Q: The target is a tetratricopeptide repeat protein from Gammaproteobacteria.

Target sequence: MLWLLLTTQLNATTVDCQQLYQQHLETDMKLTYQQFDQTEGSGFRPLAKQCKTEAVQLVKDYIKANNSQEDSLRWHIAQLLGELGNFDEAIQYAQSTIRTEESDGFNWNDYVLGYIAYWQNDIKTLQKQIETLESASAHFGNVMNANLLKTFLEELKSDNC

Starting binder: RLARVPDFPPPSVDELFESPEYILLVLDEAGDELEEVFEFFMKGFRQYGEVLRKKIEEEGDEKARRLLEALERFERRLRREYERRKREAERQ

The two are predicted to dock like this:
């Protein structure tokens, strides 16, 4: 009896991710890019907190419905897939954000390559990308992205000990 | 494990500090990692502030001066938002 109540309560606290996805699909395709991608409590972000698999699909649906060219949407898909452990697909989406020209002092490609190296457990490449970002400290984004990749490096080194 | 920092794709650094949506969004998504995320940004601000101060002192760099002022305004805003969220979490 108590075991059945605990099992029922665990199931009752489990969010119905497909139902939440359908609700978001109904309301979110008409949101602006800013509302969908860049606003807390709006768009994919509340779904992603509880339902990462469904959030990936919702972002894909938004890209298709709006014919969006925003690389941030594809990047967020990559990050969610990486959190889910789907590294092969995460890498494909991350690679799709690589720029042919970097012209603003922001080393986006080096950051993405470091992130991919993290998913691949490639400590040598990750370290190289961190060093490159650190040397480009004139842009704040490179400072912060280097610091983030350093936390990934420490994680990989800890796991390998 | 540190929460994921929002990516910093364009806009320019100037626009980032004038339009803080990316960083404030990270605070809203930090959850139980609120203090860790805040300290992560404070470390970055300290590092970048040192770069900018060196450029101002050594080169008289006016762009670096404007960026440092924007950074300091943004840091004050981020700290206020952090303290507000911390107080709300403790009110229970």

A: The structures and binding changes that follow come from computational predictions, not measurements.

Q: Does Arg76→Lys, in the binder's fourth helix, make it less effective at binding?

A: No, it is predicted to be about equally effective. Neither positively charged side chain makes steady contact with the target. Arg76 stays.

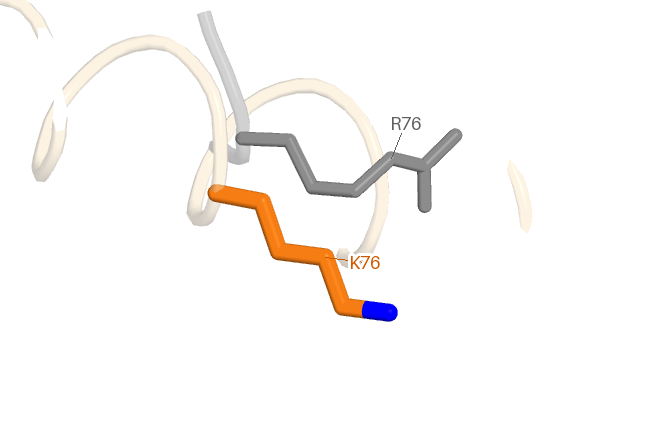
Arg76→Lys, with the old side chain gray and the new one orange; target residues, blue in these close-ups, are too distant to appear here. Dashes in these pictures mark polar contacts in a single prediction; a bond that most other predictions lack is treated as absent in the text.

Q: Should Phe40→Ile, in the third helix, be avoided?

A: Yes, predicted binding drops sharply. Phenylalanine lies against the target's Met144, Asn147 and Leu148, whereas isoleucine reaches only Met144. The smaller, branched side chain probably cannot cover this largely hydrophobic patch.

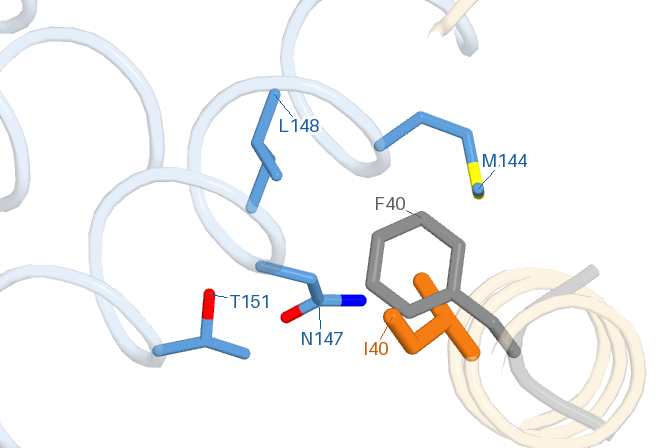
Phe40→Ile beside target Met144, Asn147, Leu148 and Thr151.

Q: Does Val13→Ile, in the first helix, loosen the binder's hold?

A: Yes, the modelled hold weakens. Valine touches the target's His139 and Phe140; isoleucine keeps only Phe140, and the binder's Tyr48 also loses His139. The extra carbon may disturb a snug fit.

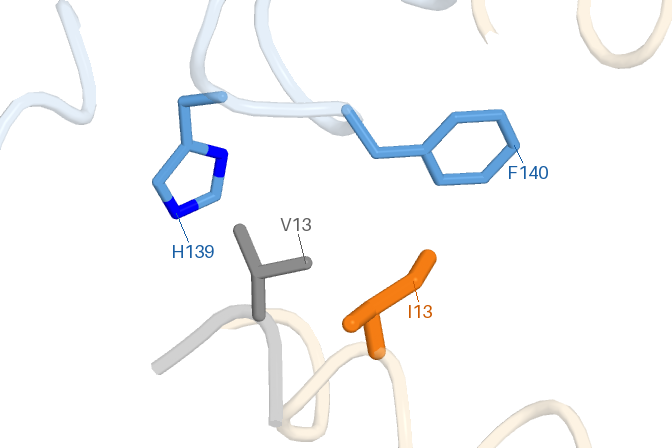
Val13→Ile beside target His139 and Phe140.

Q: I need something at least as good as the best design so far. Does Glu21→Arg, in the second helix, clear that bar?

A: Yes, it is predicted to surpass it, so the change is kept. Glutamate has no steady partner, while the longer arginine hydrogen-bonds to the target's Thr39. Positive charge may also suit the nearby acidic residues. Elsewhere, binder Asp7 gains a hydrogen bond to target Gln79, although binder Arg4 comes near the like-charged target Lys52.

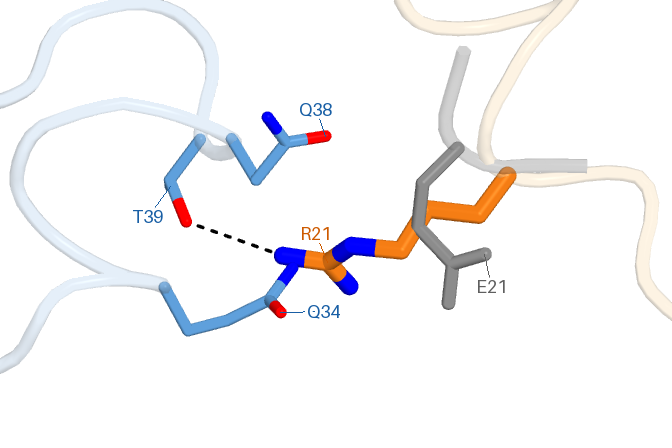
Glu21→Arg beside target Gln34, Gln38 and Thr39.

Q: If we swap in Pro10→Val, in the opening loop, does the binder hold on differently?

A: Yes, it is expected to hold less well. Proline rests against the target's Phe106, but valine only grazes target His139, and binder Asp7 loses its new hydrogen bond. Proline's rigid ring may keep the loop in place.

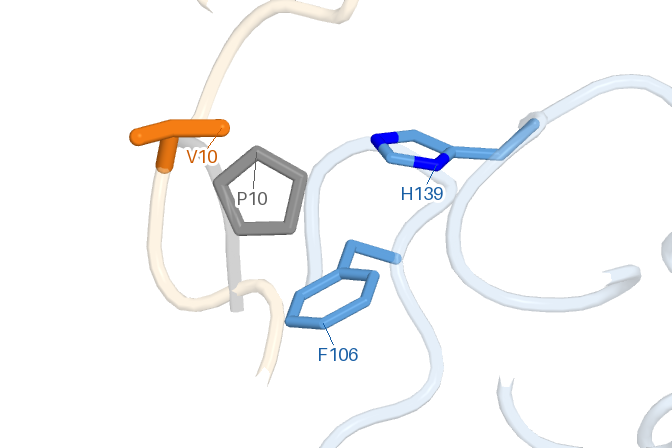
Pro10→Val beside target Phe106 and His139.

Q: Do Arg1→Tyr, Phe17→His and Tyr48→Arg together make the binder less effective?

A: Yes, far less in the prediction, which finds no reliable binding arrangement. Previously, Arg1 at the chain's tip touches target Phe152, and Phe17 in the first helix touches target Phe140. Tyr48, in the third helix, covers target Ala138, His139 and Phe140 and hydrogen-bonds to Ala138's backbone. More polar residues around Phe140 plausibly hurt, but no single change can be blamed.

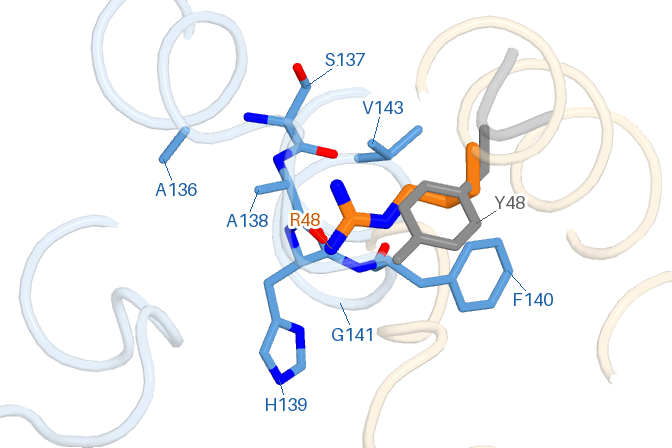
Tyr48→Arg overlaid on the earlier pose, near target Ala138, His139 and Phe140.

Q: Should the combination of Ala3→Val, Pro9→Lys and Gln47→Tyr be avoided?

A: Yes, computed binding falls steeply, and the binder's placement becomes uncertain. In the original loop, Ala3 brushes target Glu83 and Pro9 meets target Phe106. Gln47, in the third helix, touches target Val143 and hydrogen-bonds to Asn147. Losing loop rigidity or that bond could matter, but this mutant cannot separate the causes.

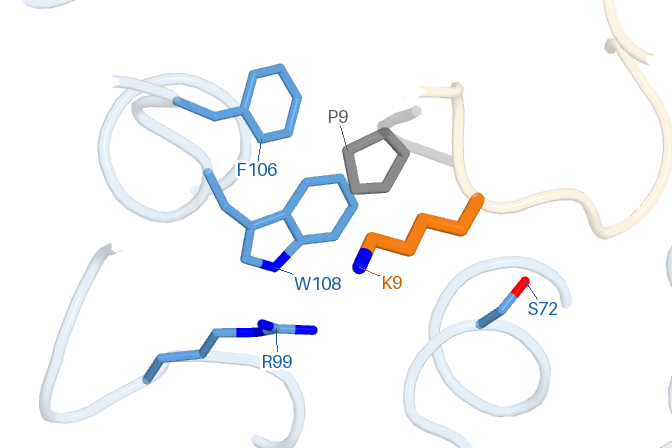
Pro9→Lys overlaid on the earlier pose, near target Ser72, Arg99, Phe106 and Trp108.

Q: Does Asp28→Ser, in the second helix, reduce the hold?

A: No, the predicted hold becomes firmer, and the change carries forward. Aspartate sits against the target's Glu40, pairing negative charges. Neutral serine keeps that contact, presumably without the repulsion, and gains a backbone hydrogen bond to target Lys49. The binder's Arg85 also forms a salt bridge with Glu40.

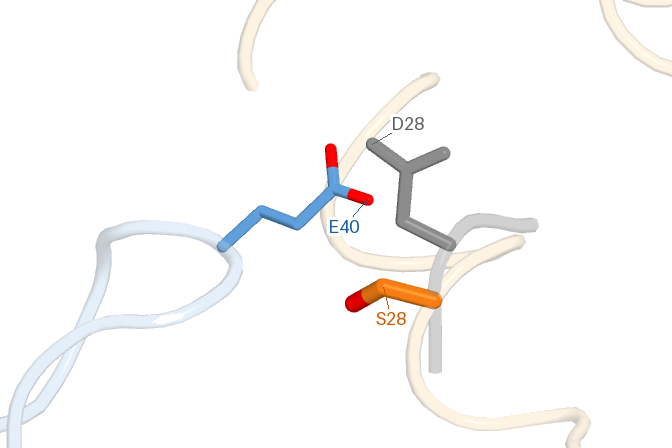
Asp28→Ser beside target Glu40.

Q: Does Pro11→Glu, in the opening loop, measure up to the best design so far?

A: Yes, it roughly matches it in the prediction, without replacing it. Neither residue steadily touches the target. Nearby, binder Asp7 gains a hydrogen bond to target Tyr111, and binder Phe8 trades target Ser72 for Phe140, apparently without net benefit.

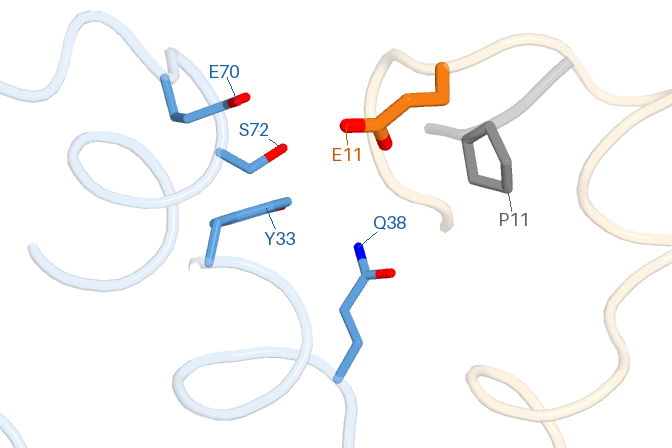
Pro11→Glu near target Tyr33, Gln38, Glu70 and Ser72, with the old binder overlaid on the new pose.

Q: With Arg85→Tyr, in the fourth helix, does the hold change?

A: Yes, it is modelled as much weaker. Arginine's salt bridge with target Glu40 gives way to a hydrogen bond from uncharged tyrosine. Binder Ser28 also loses its bond to target Lys49, and binder Tyr48 loses target His139. Glu40 seems to favor a positive partner here.

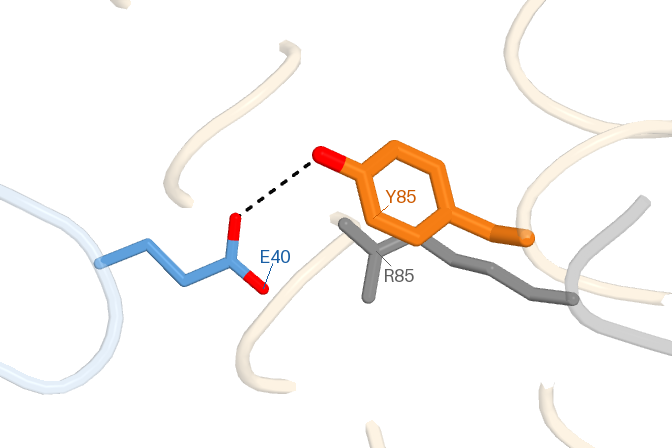
Arg85→Tyr beside target Glu40.

Q: Does Pro6→Ala, in the opening loop, make the binder less effective?

A: No, predicted binding is about the same. Proline has no steady target contact, and alanine only skims the target's Tyr111 and Asn145, probably too lightly to matter. Pro6 stays.

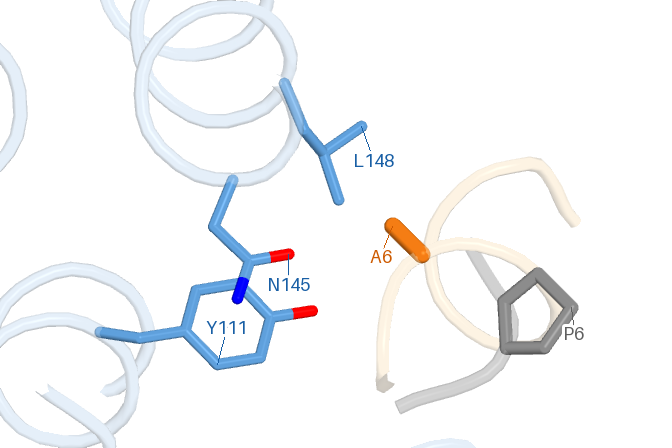
Pro6→Ala beside target Tyr111, Asn145 and Leu148.

Q: Should Phe17→Ile, in the first helix, be avoided?

A: Yes, computed binding drops. Phenylalanine meets the target's Phe140, while isoleucine finds no steady partner, and binder Tyr48 loses its packing against target Ala138. Being hydrophobic is apparently insufficient without the ring's reach.

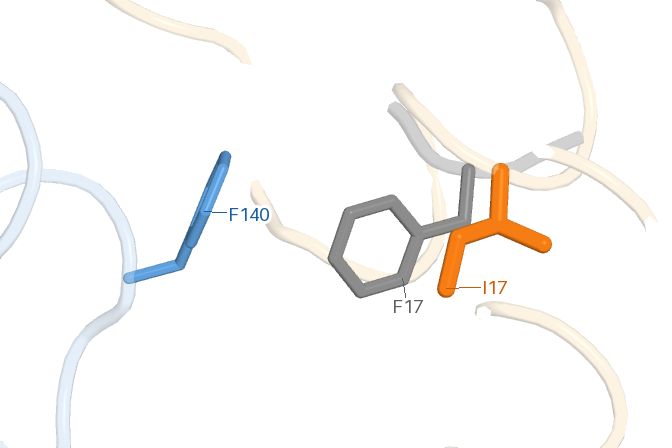
Phe17→Ile beside target Phe140.

Q: Do Phe8→Thr, Pro10→Val and Met42→Glu together weaken the hold?

A: Yes, the expected hold is greatly reduced. In the loop, Phe8 lies against target Ser72 and Trp108, whereas the small, polar threonine meets Gln38. Valine again gives up target Phe106 and merely grazes His139. Position 42, in the third helix, has no steady target contact either way. Pro10→Val is unfavorable alone in an earlier design, but each change's share here is unknown.

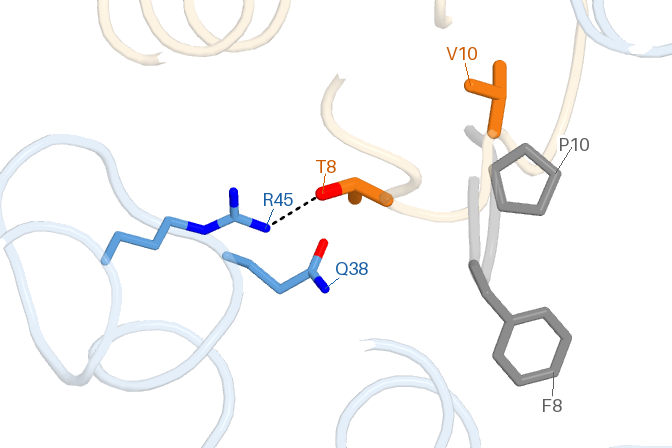
Phe8→Thr and Pro10→Val near target Gln38 and Arg45, with the old binder overlaid on the new pose.

Q: Is Phe17→Lys at least as good as the best design so far?

A: No, it is predicted to fall short. Like isoleucine, lysine loses target Phe140, again suggesting that the ring matters. The binder also shifts: its Val13 leaves target His139, and its Asp7 approaches the similarly negative target Glu83.

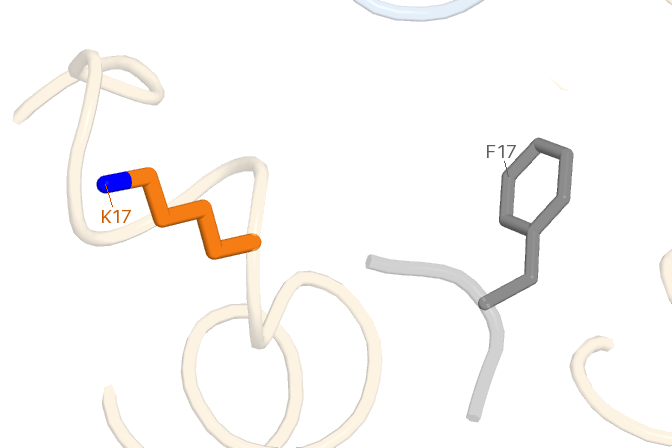
Phe17→Lys, with the old binder overlaid on the new pose and no target residue close enough to draw.

Q: If we swap in Arg4→Phe, Leu24→Lys and Leu25→His, is the hold any different?

A: Yes, the modelled hold declines. Position 4, in the loop, exchanges a salt bridge with target Glu83 for contact with Met144. In the second helix, Lys24 sits against target Glu40, which leucine only brushes. Leu25 touches target Gln38 and Arg45, but histidine just skims Arg45, and binder Glu29 loses its packing there too. The losses may outweigh the gains, though no change is isolated.

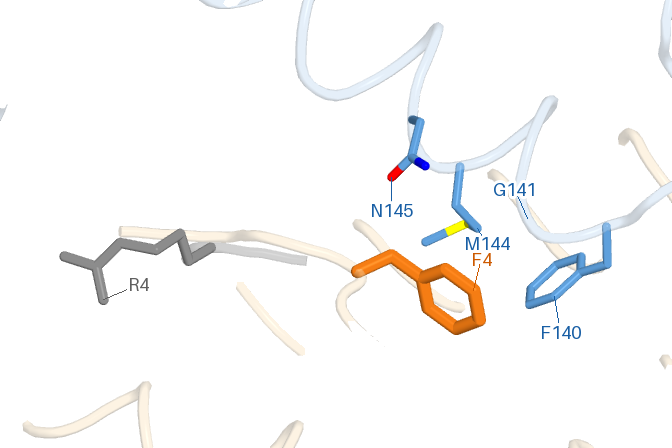
Arg4→Phe near target Phe140, Gly141, Met144 and Asn145, with the old binder overlaid on the new pose.

Q: Do Pro11→Glu, Leu24→Lys and Glu88→Ala together make the binder less effective?

A: No, it is predicted to be more effective, and all three are kept. Lys24 again makes fuller contact than leucine with target Glu40, whose charge it complements. Position 11 and position 88, in the fourth helix, have no steady target contact before or after. Pro11→Glu is neutral alone, and lysine is a plausible contributor, but the gain belongs to the combination.

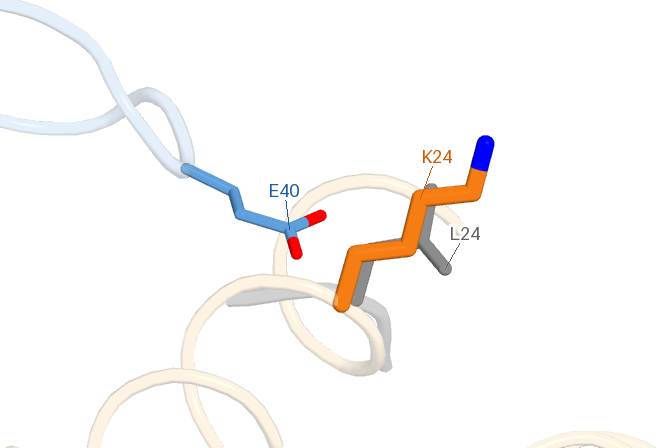
Leu24→Lys beside target Glu40.

Q: Should Arg21→Gln, in the second helix, be avoided?

A: Not necessarily; it is computed to be about neutral, and Arg21 stays. Arginine now touches target Gln34, while glutamine has no steady contact. The earlier gain at this position may therefore owe more to removing glutamate's negative charge than to arginine's own contacts.

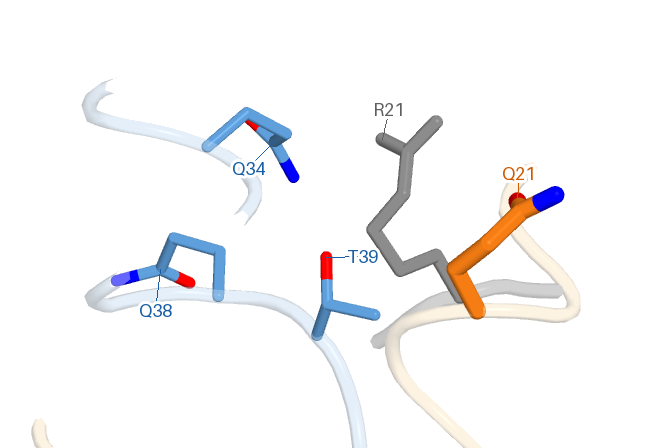
Arg21→Gln beside target Gln34, Gln38 and Thr39.

Q: Which design is best overall?

A: The one carrying Pro11→Glu, Glu21→Arg, Leu24→Lys, Asp28→Ser and Glu88→Ala. It is predicted to bind far better than the start, with a confidently modelled interface.

Final binder: RLARVPDFPPESVDELFESPRYIKLVLSEAGDELEEVFEFFMKGFRQYGEVLRKKIEEEGDEKARRLLEALERFERRLRREYERRKRAAERQ

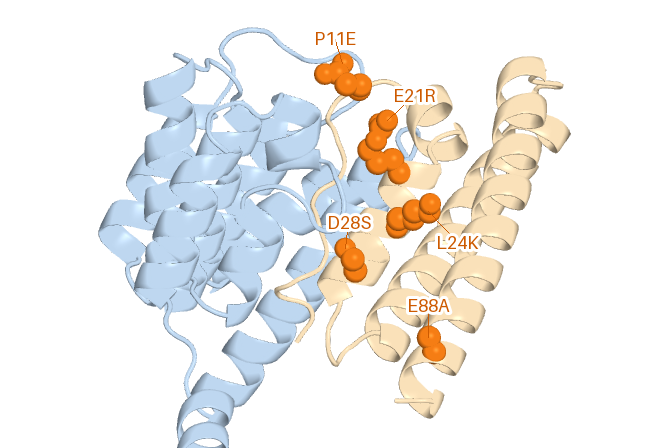
The final complex, with the target pale blue, the binder pale orange and the changed side chains as orange spheres.

Q: What does this target want from a binder?

A: The predictions favor aromatic side chains against the target's hydrophobic surface: binder Phe17 at Phe140, and binder Phe40 across Met144, Asn147 and Leu148. They also prefer binder Val13 beside target His139 and binder Pro10 against target Phe106. The binder's Phe8, Leu16, Phe41, Phe45 and Tyr48 add packing around target Phe140 and Met144, and its Gln47 hydrogen-bonds to target Asn147, though none is tested alone.

Around the target's Glu40, they favor positive or neutral binder residues: arginine at 85, serine at 28, arginine or glutamine at 21, and possibly lysine at 24. Binder positions 6, 11 and 76 tolerate the changes tried. The predictions argue against acidic residues at 21 and 28, removing the charge at 85, enlarging Val13, and giving up the rings at 10, 17 and 40.